The starting design is an antibody Fv modelled against archaeal small ribosomal subunit protein eS17. It sits across a patch of helices and loops, with the heavy chain making most of the contacts. All structures and outcomes described here are computed, and none rests on a binding experiment.

Target sequence: MGRVRPTHIKRAAEKLMDSYSDRFSDNFEKNKKNLENLINTDSKKVKNRVAGYITSTLSSKERS

Starting design: VH: EVQLVQSGAEVKKPGASVKVSCKASGYTNLYNLFHWVRQAPGQGLEWIGYINLRNGKTTYRRKFQGRVTMTADTSTSTVYMELSSLRSEDTAVYYCARNIYRGLLGIVLVYWGQGTLVTVSS VL: DVQVTQSPSSLSASVGDRVTITCRSSQSLLDINGDNRLSWYLHKPGKAPQLLIYEASNRASGVPDRFSGSGSGTDFTLTISSLQPEDFATYYCQQDYSSPVTFGQGTKVEIK

The two are predicted to dock like this:
């Protein structure tokens, strides 16, 4: 049982955003649920960290 | 404020190609998807496809596969759609459109360009 | 492909009327988050389309509250509670549950 390094979280998140960019937003809970369909991992910690990275990356100052 | 400004109207002959540009101003996240949608006279809205600005990856509706090419220039925040082998039924107003990520999943098109009329006639 | 079909194709109404437009999908649009992947747009000739409703029932920013969306799964409704002169337009539903993205055929709302 090893910790997933921050670089591996970043790489996984970027790959997911590149491949499935219409599946994500700045909403952490929605991103986390969408990841259940898109990655196979037993680690809730890895899913949460990937979802967190996606959420922070897609958060932007877009005012509507 | 995000704005999408498209290139001007085009008149083309059958068999030619057209390249329409769409320049984004204001803040743009590189993961935003830029879509192209058209409306032929008397018809509804028809989705053509999208381009991912970060990596240039595209997804096209099957009927346009092989005739459409979308490209992007990230240094100018401009996307392009080129449609080749034009026919009279390609006469339409072509729109670029963009999603945002603030609470919106999927393909929800919030920002739209003003449209570009492409007329294909002999 | 997932198809969405609108009803009616056109209608005439007076200012102040309540207008109802329906959209039916060939399959459920309910995703794993419990969100319905259905949007509504307004389109006037010579203008860009405008997003009204996303995820079936959420009004987009700046959209007047006379516009509301409802429904789930395969059956959806756009309601205009009190039609205004500026609401003369064609309305489209759009699904993004699966690729390709598809629009309904449109409903033209004409003011008497």
């Amino acid at each position: 049982m090893g910790r997933v390094r921050p670089t591996h979280i970043k790489r996984a998140a970027e790959k997911l955003m590149d491949s499935y960019s219409d599946r994500f937003s700045d909403n952490f809970e929605k991103n986390k649920k969408n990841l259940e369909n898109l990655i196979n991992t037993d680690s809730k910690k890895v899913k949460n960290r990937v979802a967190g990275y996606i959420t922070s990356t897609l958060s932007s100052k877009e005012r509507s | 404020e995000v704005q999408l400004v498209q290139s001007g109207a085009e008149v083309k002959k059958p068999g030619a190609s057209v390249k329409v540009s769409c320049k984004a101003s204001g803040y743009t996240n590189l993961y935003n998807l830029f879509h192209w949608v058209r409306q032929a006279p008397g018809q509804g809205l028809e989705w053509i496809g999208y381009i991912n600005l970060r990596n240039g990856k595209t997804t096209y509706r099957r009927k346009f596969q092989g005739r459409v090419t979308m490209t992007a220039d990230t240094s100018t925040s401009t996307v392009y759609m080129e449609l080749s082998s034009l026919r009279s039924e390609d006469t339409a107003v072509y729109y670029c459109a963009r999603n945002i990520y603030r609470g919106l999943l999927g393909i929800v098109l919030v920002y739209w360009g003003q449209g570009t009329l492409v007329t294909v006639s002999s | 492909d997932v198809q969405v079909t609108q009803s009616p194709s056109s209608l005439s109404a007076s200012v102040g009327d309540r207008v109802t437009i329906t959209c039916r999908s060939s399959q459920s649009l309910l995703d794993i988050n419990g969100d319905n992947r259905l949007s509504w747009y307004l389109h006037k000739p010579g203008k860009a389309p405008q997003l009204l409703i996303y995820e079936a029932s959420n009004r987009a920013s700046g959209v007047p509250d006379r516009f509301s969306g409802s429904g789930s799964g395969t059956d959806f409704t756009l309601t205009i509670s009190s039609l205004q002169p500026e609401d003369f337009a064609t309305y489209y539903c759009q699904q993004d549950y699966s690729s390709p993205v598809t629009f309904g055929q449109g409903t033209k709302v004409e003011i008497k």

Binder residues carry H: for the heavy chain or L: for the light chain, and target residues have no prefix. Numbering runs sequentially along each chain.

CDR-H3 lies along the target from Asp22 to Asp26, forming backbone hydrogen bonds, while H:Tyr101 rests against Phe24, Ser25 and Leu58. In CDR-H1, H:Tyr31 covers Met17, Thr57 and Leu58. Salt bridges link H:Arg54 to Glu14 and Asp18, H:Arg98 to Glu62, and both L:Asp35 and L:Glu55 to Lys30. Each step is compared with the baseline, the best design up to that point.

Step 1 combines H:N52I and H:L105R, and predicted binding is stronger. In CDR-H2, H:Ile52 only grazes Met17, Asp18 and Ser21, as the asparagine does. In CDR-H3, leucine's packing against Phe24, Ser25 and Lys30 gives way to arginine lying against Arg23. H:Gly106 gains a backbone hydrogen bond with Phe24, while the H:Arg98 salt bridge drops out. Either substitution could supply the gain, and both are carried forward.

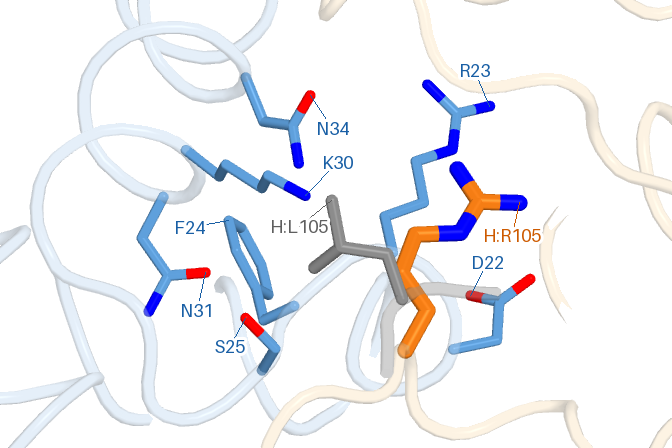
H:L105R is shown with the old side chain in gray, the new one in orange, and target residues including Arg23, Phe24, Ser25 and Lys30 in blue. Only one of the repeated predictions is pictured each time, with dashes for its possible hydrogen bonds; the text goes by what most predictions agree on, which may be fewer bonds.

Step 2 introduces H:T28P and H:I100S, which together strengthen predicted binding. Proline lacks an amide hydrogen, and this CDR-H1 position loses its backbone hydrogen bond with Glu62. Neither H:Ile100 in this baseline nor its replacement holds a lasting target contact. Elsewhere, H:Ile107 gains a backbone bond with Asp22 and L:Glu55 bridges to Lys30, so the benefit may come indirectly through loop shape. Both substitutions join the baseline.

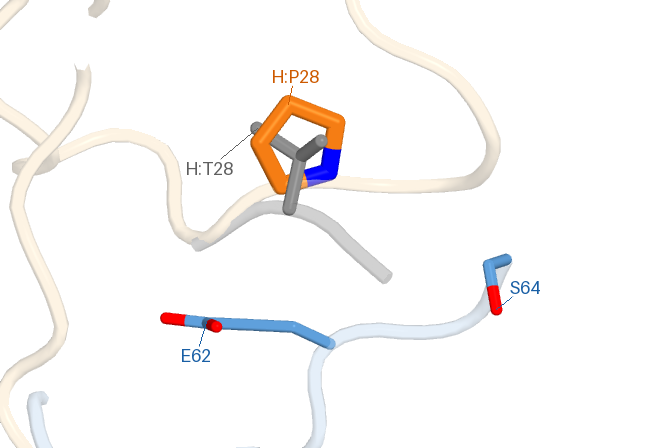
H:T28P is shown near target Glu62 and Ser64.

With H:L104E and L:D35G in step 3, predicted binding is weaker. Leucine and glutamate alike merely brush Phe24 and Ser25. Glycine in CDR-L1, however, removes the carboxylate that pairs with Lys30, and H:Ile107 loses its backbone bond with Asp22. The missing salt bridge is a plausible cause, though it is not tested alone.

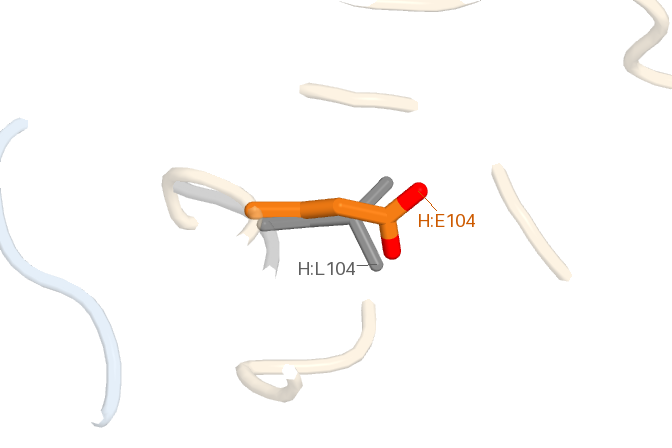
H:L104E is shown with no target residue close enough to draw.

Step 4 pairs H:G106S with L:N33V and gives far weaker predicted binding. In the baseline, H:Gly106 bonds to the backbones of Asp22 and Phe24, while L:Asn33 lies against Lys30 and Lys33 and hydrogen-bonds to Asn34. The variant cannot be placed reliably, so its contacts are unknown. Serine may strain a turn that suits glycine, and valine's side chain cannot hydrogen-bond.

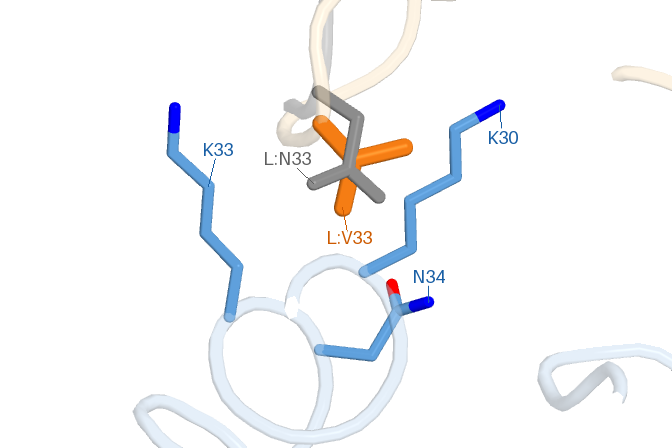
L:N33V is shown with target Lys30, Lys33 and Asn34.

Step 5 makes H:Y50T and H:R54E in CDR-H2, and predicted binding is much weaker. Beforehand, H:Tyr50 only skims Asp22, whereas H:Arg54 forms a salt bridge with Asp18. No trustworthy arrangement emerges for the variant. A reasonable inference is that glutamate turns attraction to this acidic helix face into repulsion, although losing the tyrosine may also matter.

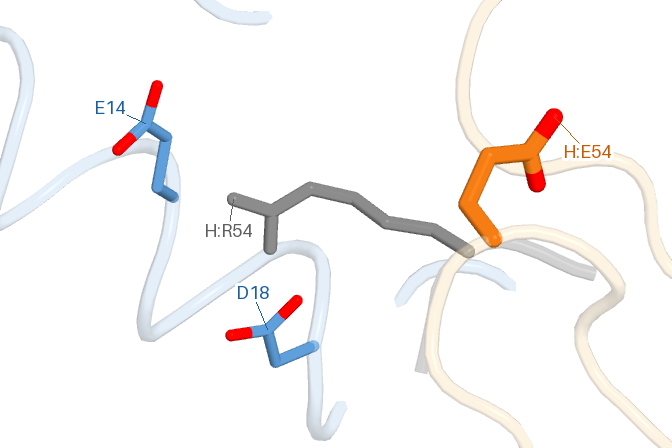
H:R54E, laid onto the earlier design's pose, is shown with target Glu14 and Asp18.

In step 6, H:R54Y and H:R105W weaken predicted binding. Tyrosine retains only a glancing contact with Asp18 in place of the salt bridge. Tryptophan spreads over Arg23, Ser25 and Lys30 but lacks the hydrogen bond that H:Arg105 makes to the Arg23 backbone in this baseline. Neighbouring backbone bonds to Phe24 and Asp22 also disappear. The added packing apparently does not repay the lost polar contacts.

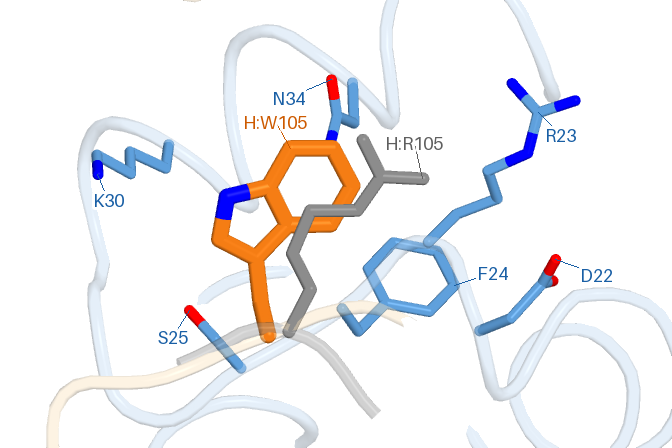
H:R105W is shown with target residues including Arg23, Ser25 and Lys30.

Step 7 changes a single residue, H:I107N, and predicted binding is stronger. Isoleucine presses a hydrocarbon side chain against Asp22 and shares a backbone bond with it. Asparagine replaces these contacts with a hydrogen bond of its own, probably a better match for an acidic neighbour. H:Tyr101 and L:Asn33 gain bonds to the backbones of Ser21 and Lys30 respectively, while H:Gly106 loses its bond with Phe24. This variant becomes the baseline.

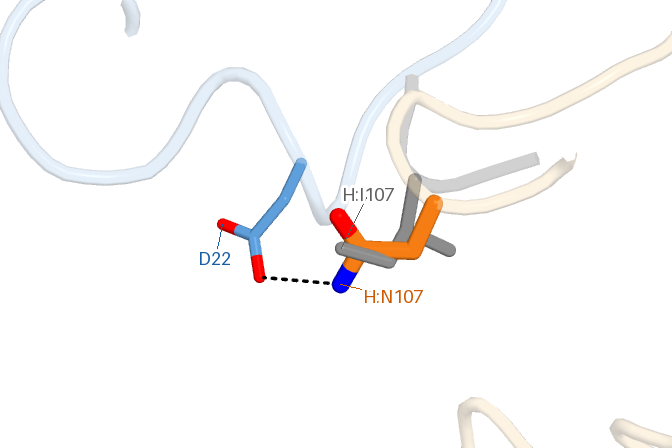
H:I107N is shown beside target Asp22.

H:K57Y and L:D35S, in step 8, leave predicted binding weaker. H:Lys57 rests against Ser19, whereas tyrosine scarcely reaches Asp18. L:Ser35 keeps only a faint contact with Lys30 where aspartate forms a salt bridge, and H:Tyr27 loses a backbone bond with Arg63. As in step 3, the result suggests that L:Asp35 is useful, but a second substitution again shares the outcome.

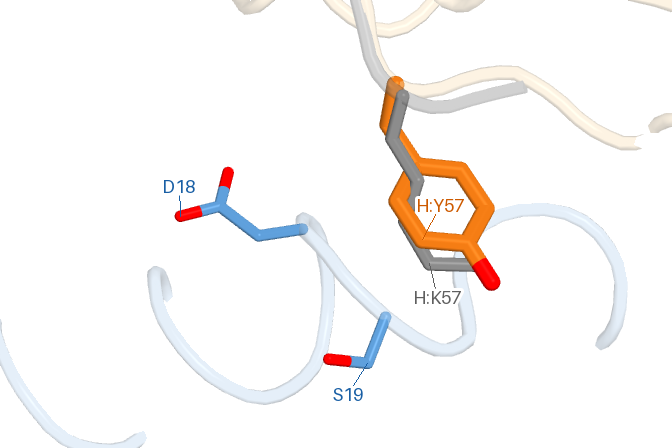
H:K57Y is shown with target Asp18 and Ser19.

Step 9 brings H:I52Y and H:R98K, with predicted binding about the same. Tyrosine turns a marginal position into a well-connected one, packing against Asp18 and Ser21 and hydrogen-bonding to Asp18 and the Met17 backbone. Lysine keeps arginine's charge but, with its shorter reach, does not keep the Glu62 salt bridge. H:Tyr27 and L:Asn33 also lose hydrogen bonds. Gains and losses may cancel, and the baseline stays.

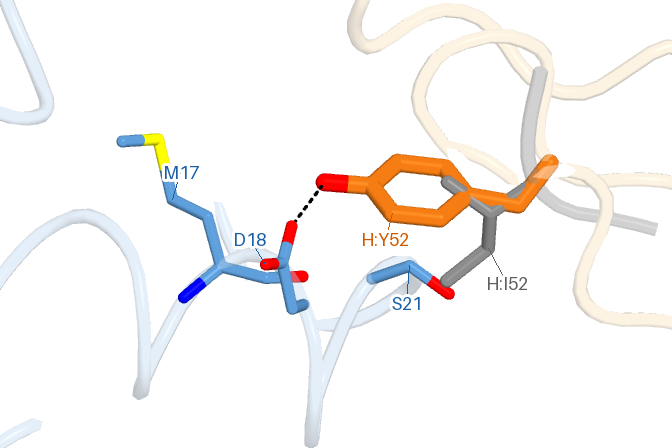
H:I52Y is shown with target Met17, Asp18 and Ser21.

After H:P28T and H:Y101F in step 10, predicted binding is essentially unchanged. Threonine restores the backbone bond with Glu62, although the H:Arg98 salt bridge to that residue is lost. Phenylalanine gives up tyrosine's bond to Ser21 but preserves the packing against Phe24, Ser25 and Leu58 and the backbone bond with Asp26. The ring therefore seems more important than its hydroxyl. Neither substitution is kept.

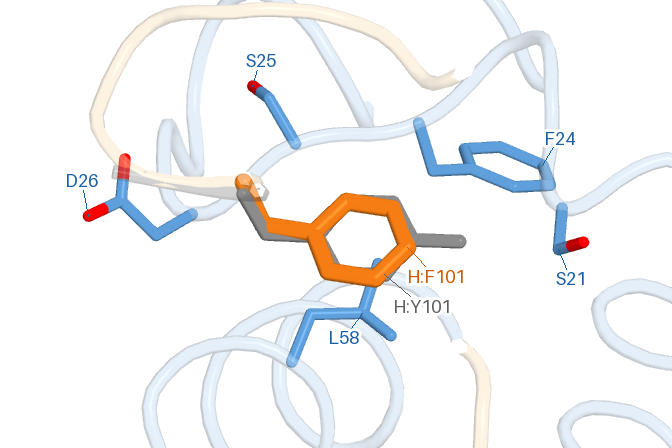
H:Y101F is shown with target Ser21, Phe24, Ser25, Asp26 and Leu58.

Step 11 tests H:G103K alone, and predicted binding holds level. Both glycine and lysine hydrogen-bond to Asp26 through their backbone, and the added side chain finds no new partner. Placing a positive charge near an aspartate does not guarantee a salt bridge. The baseline retains glycine.

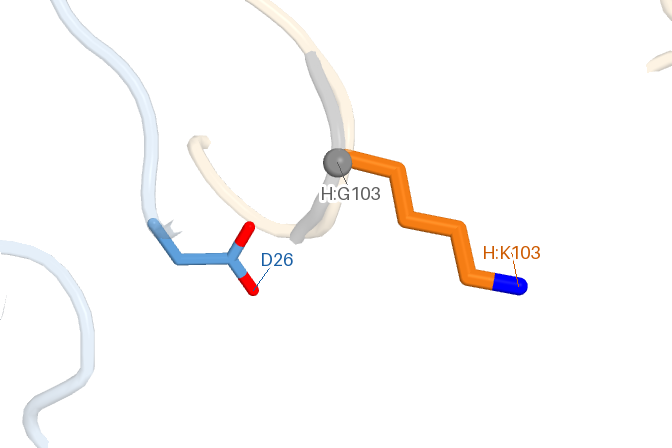
H:G103K is shown beside target Asp26.

Step 12 reverses a charge with H:R105E, making predicted binding weaker. Arginine's packing against Arg23 is replaced by light contacts along Asp22 to Ser25 and with Asn34. L:Asn33 loses its bond to the Lys30 backbone, and new heavy-chain contacts with Asp22, Glu62 and Ser64 do not compensate. Glutamate may be too short to lie along Arg23, and nearby Asp22 may repel it.

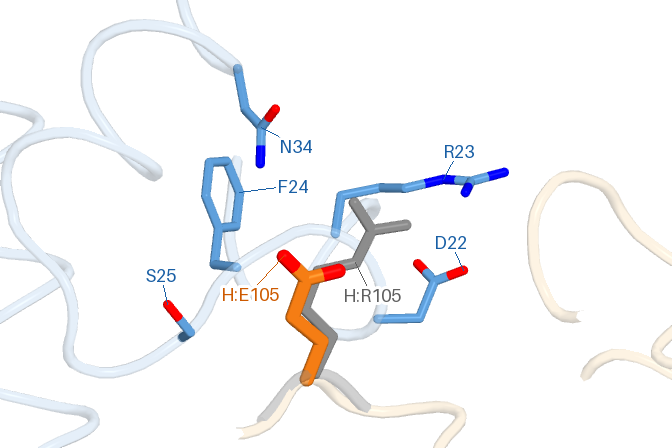
H:R105E is shown with target Asp22, Arg23, Phe24, Ser25 and Asn34.

When step 13 combines H:Y101I and H:G103Y, predicted binding is far weaker. Isoleucine touches Ser25, Asp26 and Leu58 but loses the Phe24 packing and the hydrogen bonds with Ser21 and Asp26. H:Tyr103 also lacks glycine's backbone bond to Asp26. Together, the branched residue and the bulky one may distort this part of CDR-H3, although step 11 shows that glycine itself is not required.

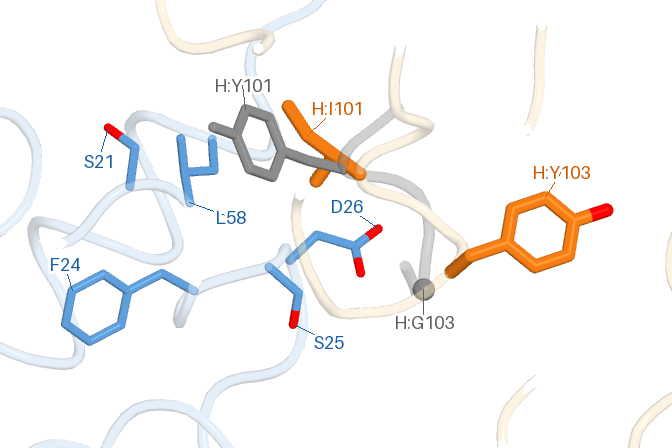
H:Y101I and H:G103Y are shown with target Ser21, Phe24, Ser25, Asp26 and Leu58.

Step 14, H:R105P, yields weaker predicted binding. Proline only skims the stretch from Asp22 to Ser25, and L:Asn33 again loses its bond to the Lys30 backbone. Proline also restricts the loop's shape, but it shares with glutamate the loss of packing against Arg23, which suggests that this contact contributes.

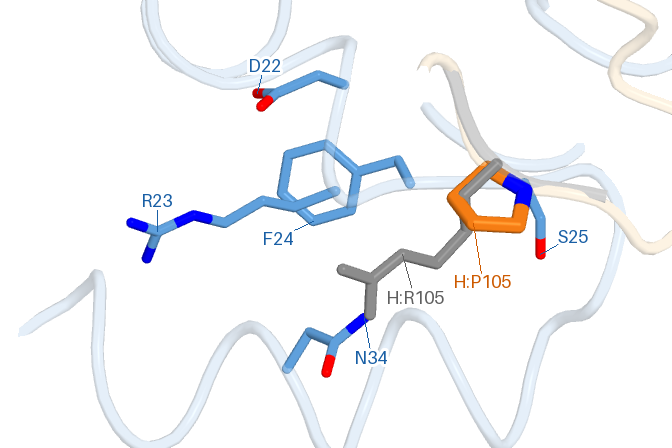
H:R105P is shown with target Asp22, Arg23, Phe24, Ser25 and Asn34.

Step 15 joins H:Y50R to H:Y101M, and predicted binding comes out weaker. H:Arg50 converts a slight contact with Asp22 into packing and a salt bridge. Methionine keeps the Leu58 contact and the Asp26 backbone bond but lets go of Ser21, Phe24 and Ser25. The likely reading is that losing the aromatic ring costs more than the new charge pair returns.

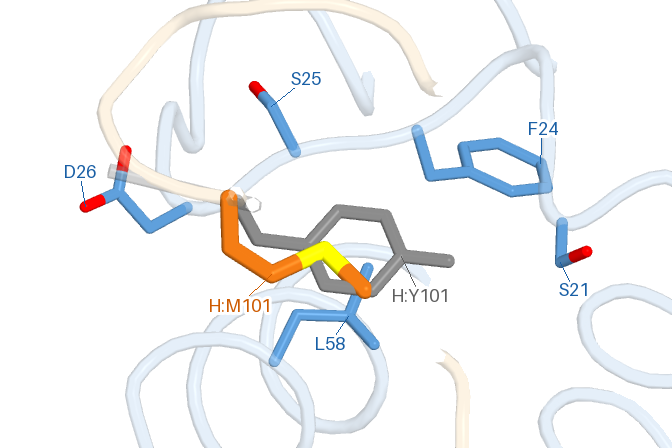
H:Y101M is shown with target Ser21, Phe24, Ser25, Asp26 and Leu58.

In step 16, H:Y31T with H:Y101F weakens predicted binding. H:Tyr31 spans Met17, Asp18, Thr57 and Leu58, while the smaller threonine reaches only Leu58. H:Phe101 again keeps its packing and backbone bond but loses the bond to Ser21. Its tolerance in step 10 points toward H:Y31T as the cause, though neither substitution is tested alone.

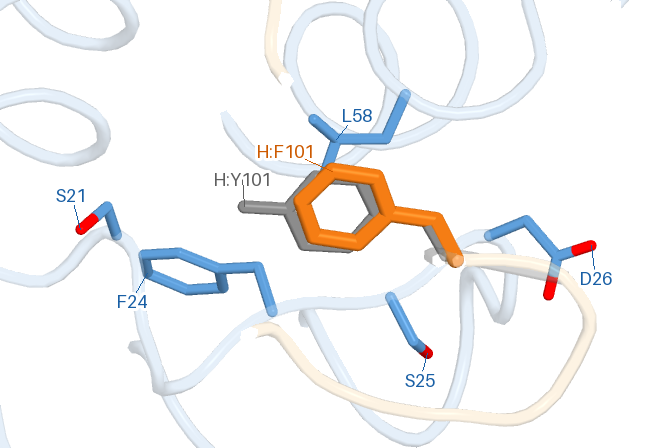
H:Y101F is shown among target Ser21, Phe24, Ser25, Asp26 and Leu58.

The best design overall is the step 7 baseline, carrying H:T28P, H:N52I, H:I100S, H:L105R and H:I107N. Its predicted binding is far stronger than the starting design's, and its interface is modelled with moderate confidence.

Final design: VH: EVQLVQSGAEVKKPGASVKVSCKASGYPNLYNLFHWVRQAPGQGLEWIGYIILRNGKTTYRRKFQGRVTMTADTSTSTVYMELSSLRSEDTAVYYCARNSYRGLRGNVLVYWGQGTLVTVSS VL: DVQVTQSPSSLSASVGDRVTITCRSSQSLLDINGDNRLSWYLHKPGKAPQLLIYEASNRASGVPDRFSGSGSGTDFTLTISSLQPEDFATYYCQQDYSSPVTFGQGTKVEIK

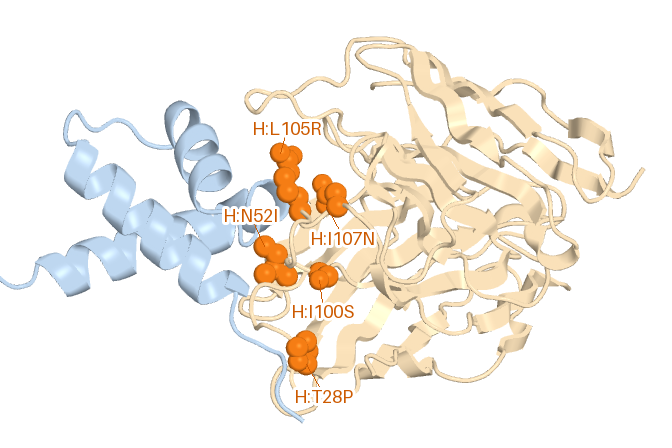
The whole final complex is shown with the target in pale blue, the binder in pale orange, and side chains that differ from the start as orange spheres.

Against this target, the predictions favor aromatic packing supported by well-matched polar contacts. They prefer tyrosine or phenylalanine at H:101, against Phe24, Ser25 and Leu58, and tyrosine at H:31, reaching from Met17 to Leu58. The clearest evidence, from single substitutions, supports asparagine over isoleucine at H:107 beside Asp22, and arginine over glutamate or proline at H:105 along Arg23.

Paired substitutions suggest, less firmly, keeping a positive H:Arg54 opposite Asp18, a negative L:Asp35 opposite Lys30, a hydrogen-bonding L:Asn33 near Asn34, and a compact H:Gly106. Position H:103 accepts glycine or lysine, both of which preserve the backbone bond to Asp26. The changes to avoid are those that remove either aromatic anchor, break the charge pairs at Asp18 and Lys30, or pull the CDR-H3 backbone away from Asp26, even when new contacts appear elsewhere.